# A nanobody against archease, one mutant at a time

A proline in a loop of archease from Chloroflexota sat at the heart of this binding site, surrounded by the side chains of a designed nanobody (VHH).

Target sequence: MCVPGMKKAFEIIDHTADVGIIAYGADVEELFSNVALALSSLITEPESIEEKLRLGLEVRSKGRDNLLVEWLNELIYLFDVKHILFNRFDINSLTLNRLKADCYGEEFSPLKHKINAGVKAATYHMLKLDRNGNGYRAQVIFDV

Starting nanobody: EVQLVESGGGLVQAGGSLRLSCVASGIGSLSLYMAWYRQPPGNERDWVATIYRGSTKYADSVKGRFTVSRDNAKNTLYLQMNSLEPEDTATYYCWDNQREIWGQGTLVTVSS

A model of the two together, with the target as the first chain:
């Protein structure tokens, strides 16, 4: 999502029959938040989501790449199974093996929220998380 | 262009069952997110059930009695309604979320 006058948080990329994102952050916490916001923008219009609920999440994995993928797959799971949409992600703690976040949003409502894409999973295909100058960049390809 | 056509409504006695169908016509398939709504006489349209892929949710008033399902090969959404009550009397509509279109509706009347 990009707002005029602000630095770019992410961009959507096409890759064959799948879709991907490149997200940016000044630090790793901001990067993980922006990747999650990019996922929300693939699924629906984040502006249609009201912050009616807060859900605390903890995700554990081995290494930052794995943690990024598991973070996104937990959010996909919550939409697929619990029908919850999020538009804001406060990363409270992020280590190499653990992420704690507060996620804000609401339950999906068929007349309120338009679903733009069915995202099945975040994948390891062409996954890239590295430094980009003084900040961080991540590329994630989603199975859709 | 795509149109949604509901069918399977009719008159049924309380305690009975009906299966409603919603078929998409034209090119393309049903959207990933489909829903059933109903409009009781003289009232607003109420949410009944939602299906996303295989995941379903139901209004409290119909849980355990109604089942939503889909057959992608037939491009058809179903609503199985069991243990029908007079308060289930309504015109039932399917909603295709991604296309933002309604069907024309099918009337269900449940007599006591």
């Amino acid at each position: 999502m990009c707002v005029p006058g602000m630095k770019k948080a992410f961009e959507i990329i096409d890759h064959t029959a799948d879709v991907g994102i490149i997200a940016y952050g000044a630090d790793v916490e901001e990067l993980f938040s922006n990747v999650a916001l990019a996922l929300s923008s693939l699924i629906t219009e984040p502006e249609s989501i009201e912050e009616k609920l807060r859900l605390g999440l903890e995700v554990r994995s081995k290494g930052r790449d794995n943690l990024l993928v598991e973070w996104l797959n937990e959010l996909i799971y919550l939409f697929d199974v619990k029908h919850i949409l999020f538009n804001r992600f406060d990363i409270n703690s992020l280590t190499l093996n653990r992420l704690k976040a507060d996620c804000y949003g609401e339950e999906f409502s068929p007349l309120k929220h338009k679903i733009n894409a069915g995202v099945k999973a975040a994948t390891y295909h062409m996954l890239k998380l590295d430094r980009n100058g003084n900040g961080y960049r991540a590329q994630v390809i989603f199975d859709v | 262009e795509v149109q949604l056509v509901e069918s399977g409504g009719g008159l049924v006695q309380a305690g009975g069952s009906l299966r409603l169908s919603c078929v998409a016509s034209g090119i393309g398939s049903l959207s990933l997110y489909m829903a059933w709504y109903r409009q009781p006489p003289g009232n607003e349209r109420d949410w009944v059930a939602t299906i996303y892929r295989g995941s379903t949710k139901y209004a409290d008033s119909v849980k355990g009695r109604f089942t939503v399902s889909r057959d992608n090969a037939k491009n058809t959404l179903y609503l199985q309604m069991n243990s029908l009550e007079p308060e289930d009397t309504a015109t039932y509509y399917c909603w295709d979320n991604q296309r933002e279109i309604w069907g024309q509706g099918t009337l269900v009347t449940v007599s006591s």

Every structure and every change in binding described here was computed, not measured. Residues are numbered sequentially along each chain, not by an antibody scheme.

The proline, target Pro110, lay against nanobody Ala35, Thr50 and Trp95. The nanobody's third binding loop, CDR3, followed the target backbone onward to Ile115, while CDR1 and CDR2 reached a target helix carrying Phe79 and Asp80. Each mutant was made from, and compared with, the best design so far, called the template.

## Tyrosine 33 to isoleucine

Isoleucine at this CDR1 position was predicted to destabilize the complex. Tyr33 had rested against target Phe79, Phe108 and Ile115, a hydrophobic patch that the branched replacement may have fitted less well in this template. The mutant could not be placed reliably on the target, so its contacts were unknown.

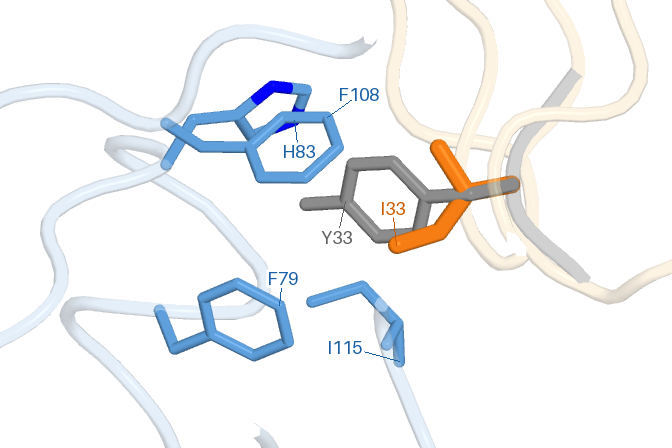
Tyrosine 33 (gray) to isoleucine (orange), overlaid on the template's pose, with target Phe79, Phe108 and Ile115 in blue. Dashes in these pictures mark polar contacts in a single prediction; only those that persist from model to model count as bonds in the text.

## Serine 55 to alanine and glutamate 100 to lysine

With alanine and lysine together, computed binding went down sharply. Ser55 in CDR2 had hydrogen-bonded to target His83 and the Asp80 backbone, while Glu100 in CDR3 had leaned on target Lys114. Losing the hydroxyl or bringing like charges together could each have hurt.

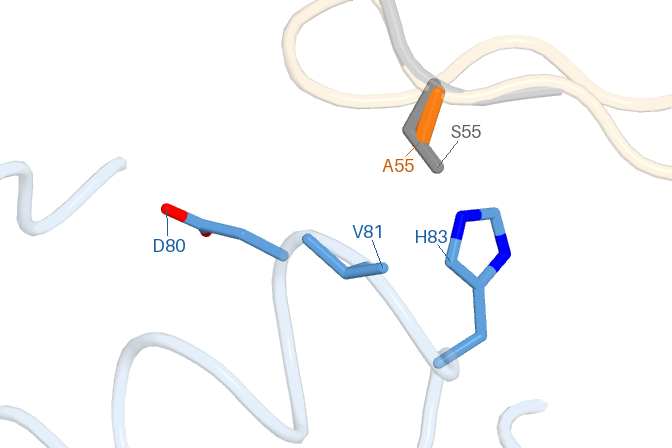
Serine 55 to alanine, superimposed on the template near target Asp80 and His83.

## Alanine 35 to isoleucine and serine 55 to histidine

The mutant carrying Ile35 and His55 was predicted to bind far worse. Both mutations enlarged small nanobody residues: Ala35 had touched target Pro110, and Ser55 had nestled beside target Asp80 and His83. Crowding was plausible at either position, though no trustworthy model showed it.

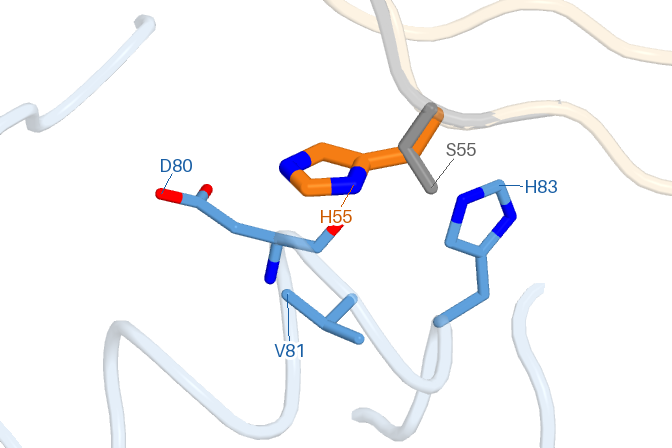
Serine 55 to histidine, overlaid on the template beside target Asp80, Val81 and His83.

## Serine 55 to aspartate

Aspartate alone at position 55 was predicted to destabilize the complex severely. Serine's hydroxyl can donate a hydrogen bond to a backbone carbonyl, which a carboxylate cannot. The new negative charge may also have been unwelcome near target Asp80.

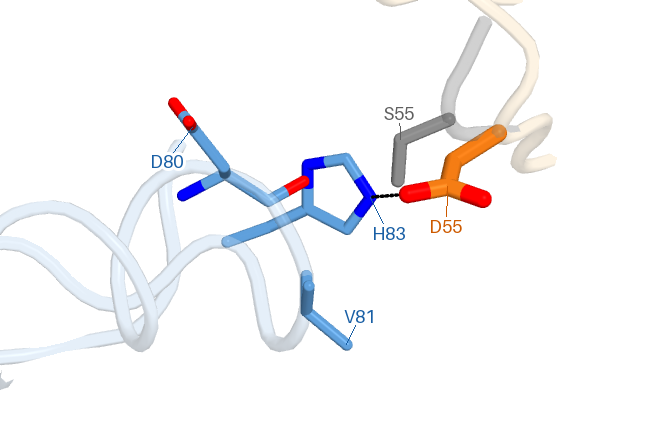
Serine 55 to aspartate, with target Asp80, Val81 and His83.

## Asparagine 97 to histidine

Computed binding fell steeply with histidine at this CDR3 position. Asn97 had hydrogen-bonded to the target backbone at Pro110, His113 and Ile115. Its compact amide can both donate and accept such bonds, with a geometry that a ring probably could not reproduce.

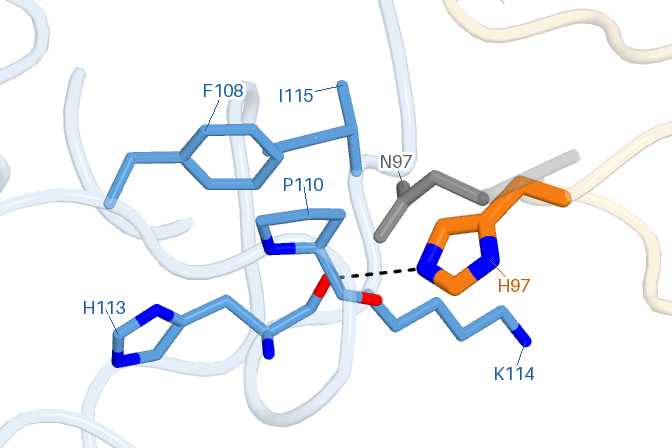
Asparagine 97 to histidine, among target Pro110, His113 and Ile115.

## Tyrosine 52 to tryptophan and tryptophan 95 to phenylalanine

With Trp52 and Phe95, the nanobody was predicted to bind much worse. Its Tyr52 had covered target Phe79 and Asp80, while its Trp95 had pressed against target Pro110 and Leu111 and hydrogen-bonded to the proline's backbone. Phenylalanine lacks tryptophan's ring NH donor, but added bulk at position 52 could equally have been responsible.

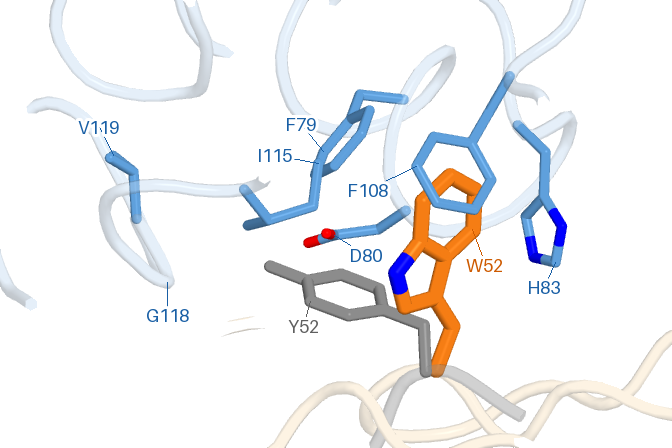
Tyrosine 52 to tryptophan, near target Phe79, Asp80, His83 and Phe108.

## Arginine 53 to lysine and serine 55 to alanine

Lysine and alanine in CDR2 were predicted to destabilize the complex greatly. Nanobody Arg53 had hydrogen-bonded to the backbone of target Gly118, and alanine again removed the hydroxyl facing target Asp80 and His83. Neither mutation was tested alone, although the recurring losses cast suspicion on position 55.

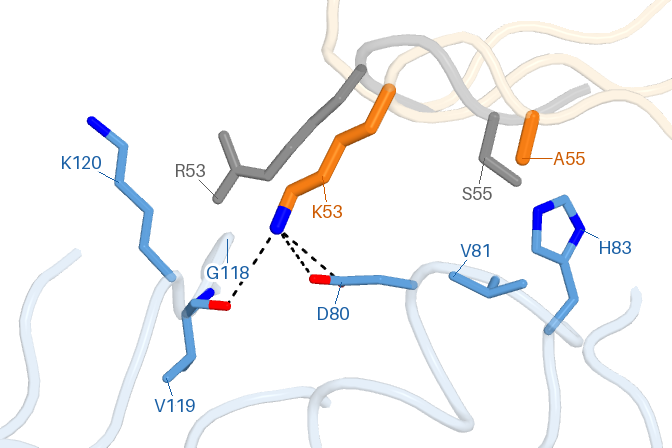
Arginine 53 to lysine and serine 55 to alanine, with target Asp80, His83 and Gly118.

## Tyrosine 33 to serine

Serine at position 33 sent computed binding far down, a larger loss than isoleucine had caused. A small polar side chain presumably offered little to target Phe79, Phe108 and Ile115, the nonpolar residues that tyrosine had covered.

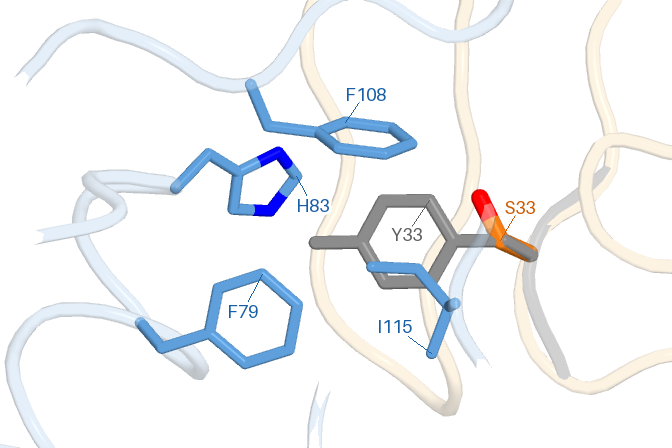
Tyrosine 33 to serine, set in the template's pose by target Phe79, Phe108 and Ile115.

## Asparagine 97 to lysine

The Lys97 mutant was predicted to bind far worse. Lysine is long and its charged tip cannot accept hydrogen bonds, so it seemed a poor substitute for an amide bridging the backbone of target Pro110, His113 and Ile115.

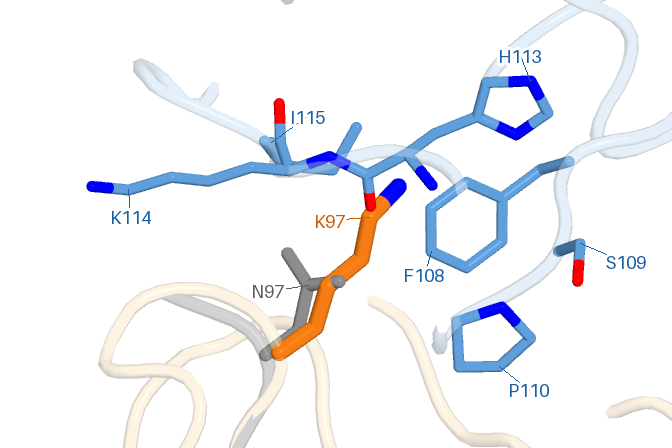
Asparagine 97 to lysine, overlaid on the template near target Pro110, His113 and Ile115.

## Glutamine 98 to aspartate

A large drop in computed binding followed the change to aspartate. Gln98 in CDR3 had lain against target Ile115 and hydrogen-bonded to its backbone. The shorter, charged replacement may have fallen short of that residue or been costly to shield from water.

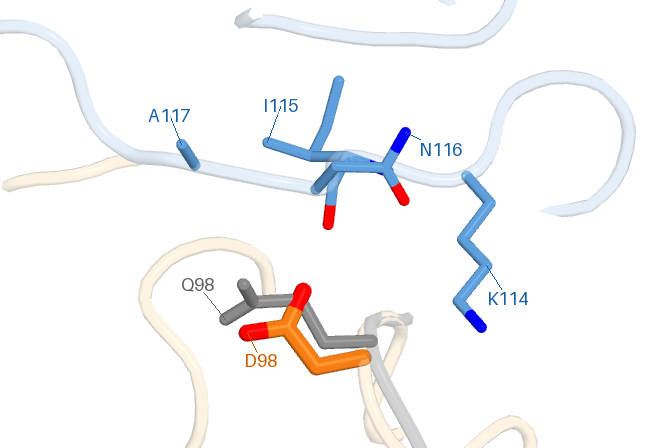
Glutamine 98 to aspartate, superimposed on the template beside target Lys114, Ile115 and Asn116.

## Asparagine 97 to tyrosine

Tyrosine at position 97 was predicted to destabilize the complex strongly. Like histidine and lysine, it was larger than asparagine and lacked the amide. The shared result suggested that the target backbone from Pro110 to Ile115 required a close match in both size and hydrogen bonding.

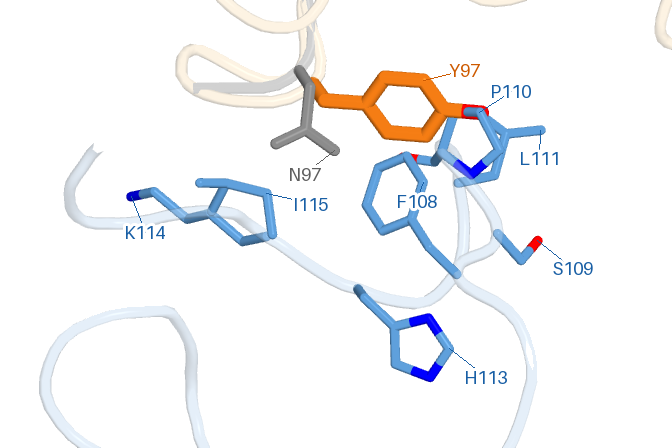
Asparagine 97 to tyrosine, set in the template's pose among target Pro110, His113 and Ile115.

## Threonine 50 to tryptophan

The Trp50 mutant was predicted to bind worse, leaving the starting design as the template. Thr50 in CDR2 already touched target Pro110, so there was probably little room for a double ring.

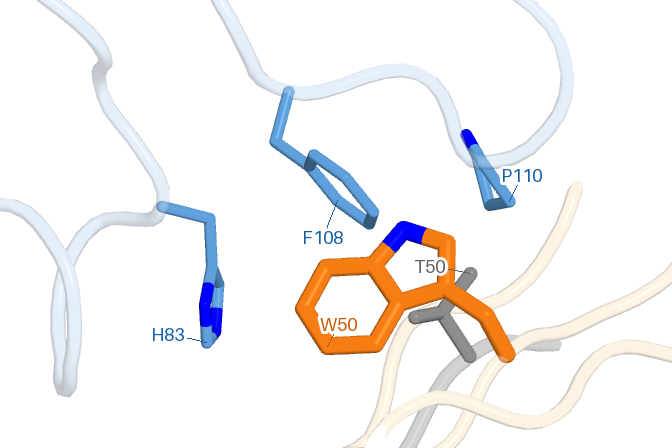
Threonine 50 to tryptophan, with target His83, Phe108 and Pro110.

## Arginine 53 to threonine and glutamate 100 to arginine

Computed binding went up with Thr53 and Arg100, and this mutant became the template. Arg100 kept glutamate's contact with target Lys114 and added hydrogen bonds to the backbone of target Pro110 and Leu111. Nanobody Thr53 gave up the bond to target Gly118 without finding a lasting partner, and nanobody Ser55 stopped packing against target His83.

Arginine's long reach and broad array of donors suit exposed backbone carbonyls. That offered a reasonable explanation, but the mutations arrived together, and neither could be credited alone.

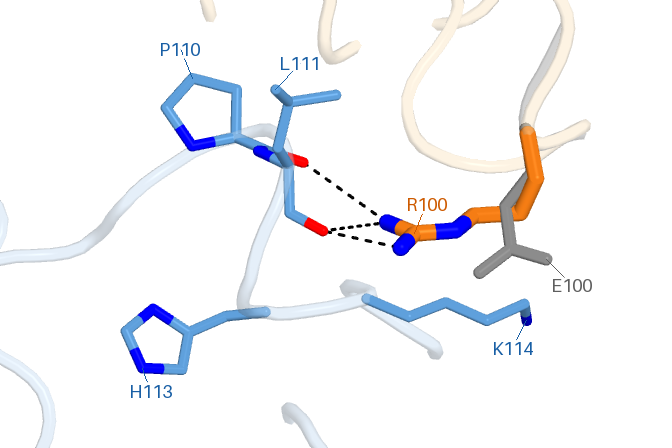
Glutamate 100 to arginine, beside target Pro110, Leu111 and Lys114.

## Tyrosine 52 to phenylalanine and arginine 100 to lysine

Combining Phe52 with Lys100 was predicted to destabilize the complex greatly. In the new template, Tyr52 had contacted target Phe79, His83 and Phe108 and hydrogen-bonded to that histidine, while nanobody Arg100 had bonded to the target loop's backbone. Both mutations looked conservative, yet each altered a hydrogen-bonding group, and this mutant alone could not separate their effects.

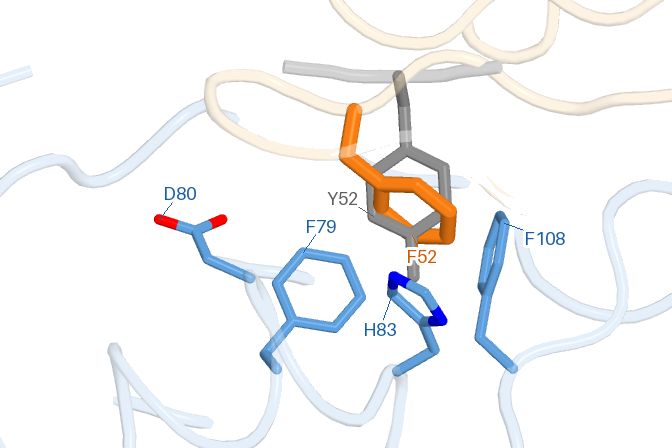
Tyrosine 52 to phenylalanine, near target Phe79, His83 and Phe108.

## Tyrosine 33 to tryptophan and tyrosine 52 to leucine

The mutant with Trp33 and Leu52 was predicted to bind much worse. The nanobody's tyrosines had shared target Phe79, with position 33 also reaching target Ile115. Enlarging one side chain while removing the other's ring may have spoiled their joint fit, but the new arrangement was too uncertain to interpret.

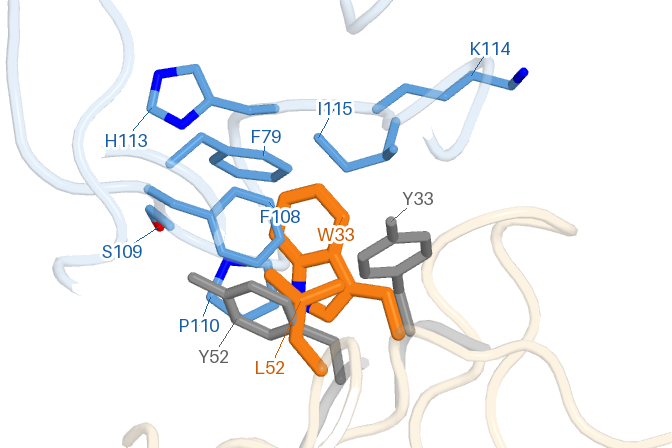
Tyrosine 33 to tryptophan and tyrosine 52 to leucine, overlaid on the template by target Phe79, Phe108 and Ile115.

## Tyrosine 52 to phenylalanine

On its own, Phe52 was predicted to stabilize the complex greatly, and it joined Thr53 and Arg100 in the template. The ring still lay against target Phe79, His83 and Phe108, without the hydrogen bond to the histidine. Elsewhere, nanobody Tyr37 gained a contact with target Pro110.

This largely aromatic patch apparently preferred a plain ring, perhaps because the hydroxyl's bond did not repay the cost of leaving water. The result also implicated arginine 100 to lysine in the earlier loss, since that was the only difference between the two Phe52 mutants.

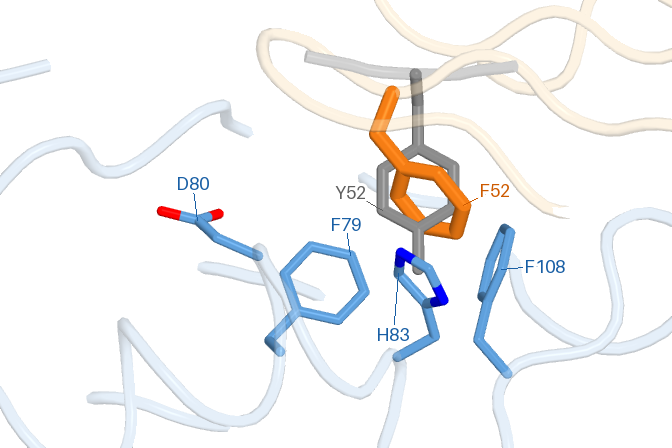
Tyrosine 52 to phenylalanine, with target Phe79, Asp80, His83 and Phe108.

## Tyrosine 33 to valine

The Val33 mutant was predicted to bind better and became the template. Tyrosine had most recently touched target Phe79, Ile115 and Gly118, whereas valine settled against target Phe108 and Ile115. Nanobody Leu32 gained a contact with target Ala117. Meanwhile, nanobody Trp47 lost touch with target Pro110, and nanobody Gln98 lost its hydrogen bond to the target's Ile115 backbone.

A compact hydrophobic residue may have let the interface resettle. The contacts did not explain why the similar isoleucine had fared worse, but it was slightly larger and had been tried before positions 52, 53 and 100 changed.

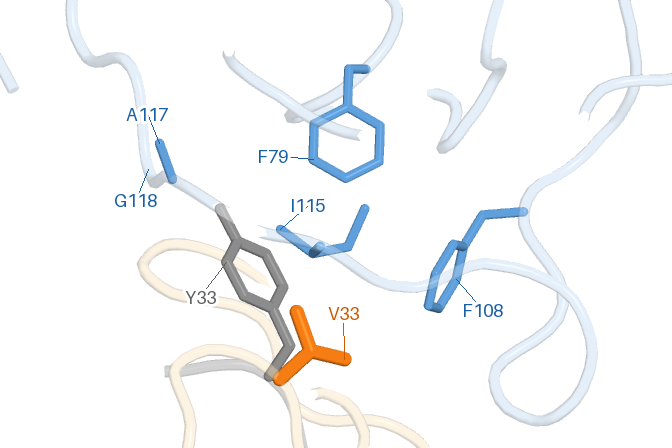
Tyrosine 33 to valine, among target Phe79, Phe108, Ile115 and Ala117.

## Asparagine 97 to lysine in the updated template

With Lys97, computed binding again went down sharply, and the template stayed unchanged. Nanobody Asn97 had still bonded to the backbone of target Pro110, His113 and Ile115, and also rested on target Lys114. The apparent need for its amide had survived the mutations elsewhere.

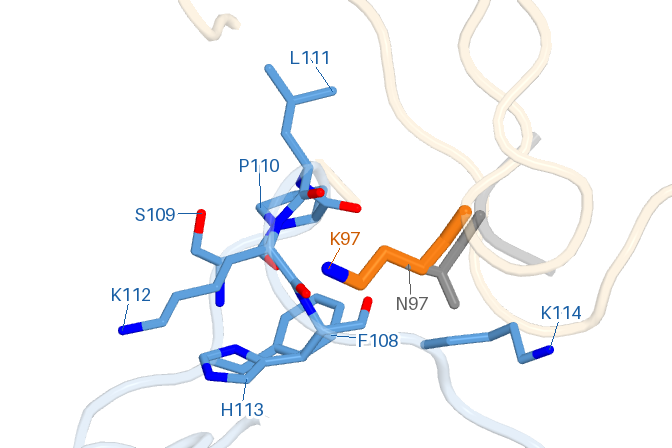
Asparagine 97 to lysine, superimposed on the template near target Pro110, His113 and Lys114.

## The resulting design

The best design carried tyrosine 33 to valine, tyrosine 52 to phenylalanine, arginine 53 to threonine and glutamate 100 to arginine. It was predicted to bind far better than the starting nanobody, and its interface was modelled with confidence.

Final sequence: EVQLVESGGGLVQAGGSLRLSCVASGIGSLSLVMAWYRQPPGNERDWVATIFTGSTKYADSVKGRFTVSRDNAKNTLYLQMNSLEPEDTATYYCWDNQRRIWGQGTLVTVSS

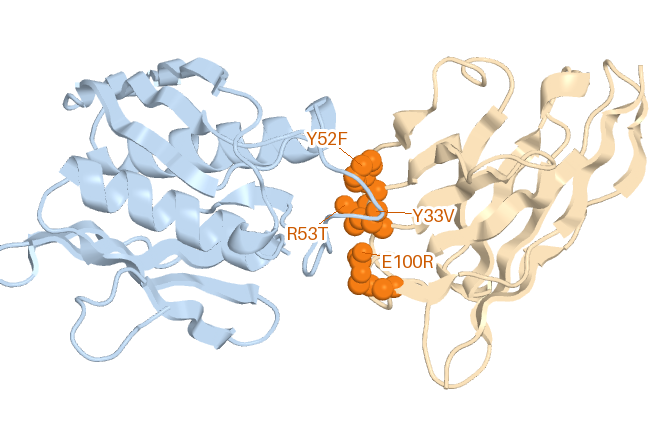
The whole final complex, with archease in pale blue, the nanobody in pale orange and its mutated side chains as orange spheres.

## What this target wanted from a binder

Along the target loop, the predictions favored hydrogen bonds to the backbone, from a compact asparagine at nanobody position 97 and an arginine, rather than lysine, at 100. Target Pro110 and Leu111 were enclosed by the nanobody's small Ala35 and Thr50 and aromatic Tyr37, Trp95 and Trp102, although only position 50 among these was tested alone.

Against target Phe79, Phe108 and Ile115, the predictions favored nonpolar side chains: phenylalanine at 52 and, in its company, valine at 33. They also favored keeping a small hydroxyl at 55 and glutamine at 98. Nanobody Lys57 formed a salt bridge with target Glu107, but its importance went untested.

The changes to avoid, by these predictions, were larger residues at 97, tryptophan at 50, serine at 33, and aspartate at 55 or 98. Every mutant that replaced nanobody Ser55 was predicted to bind far worse.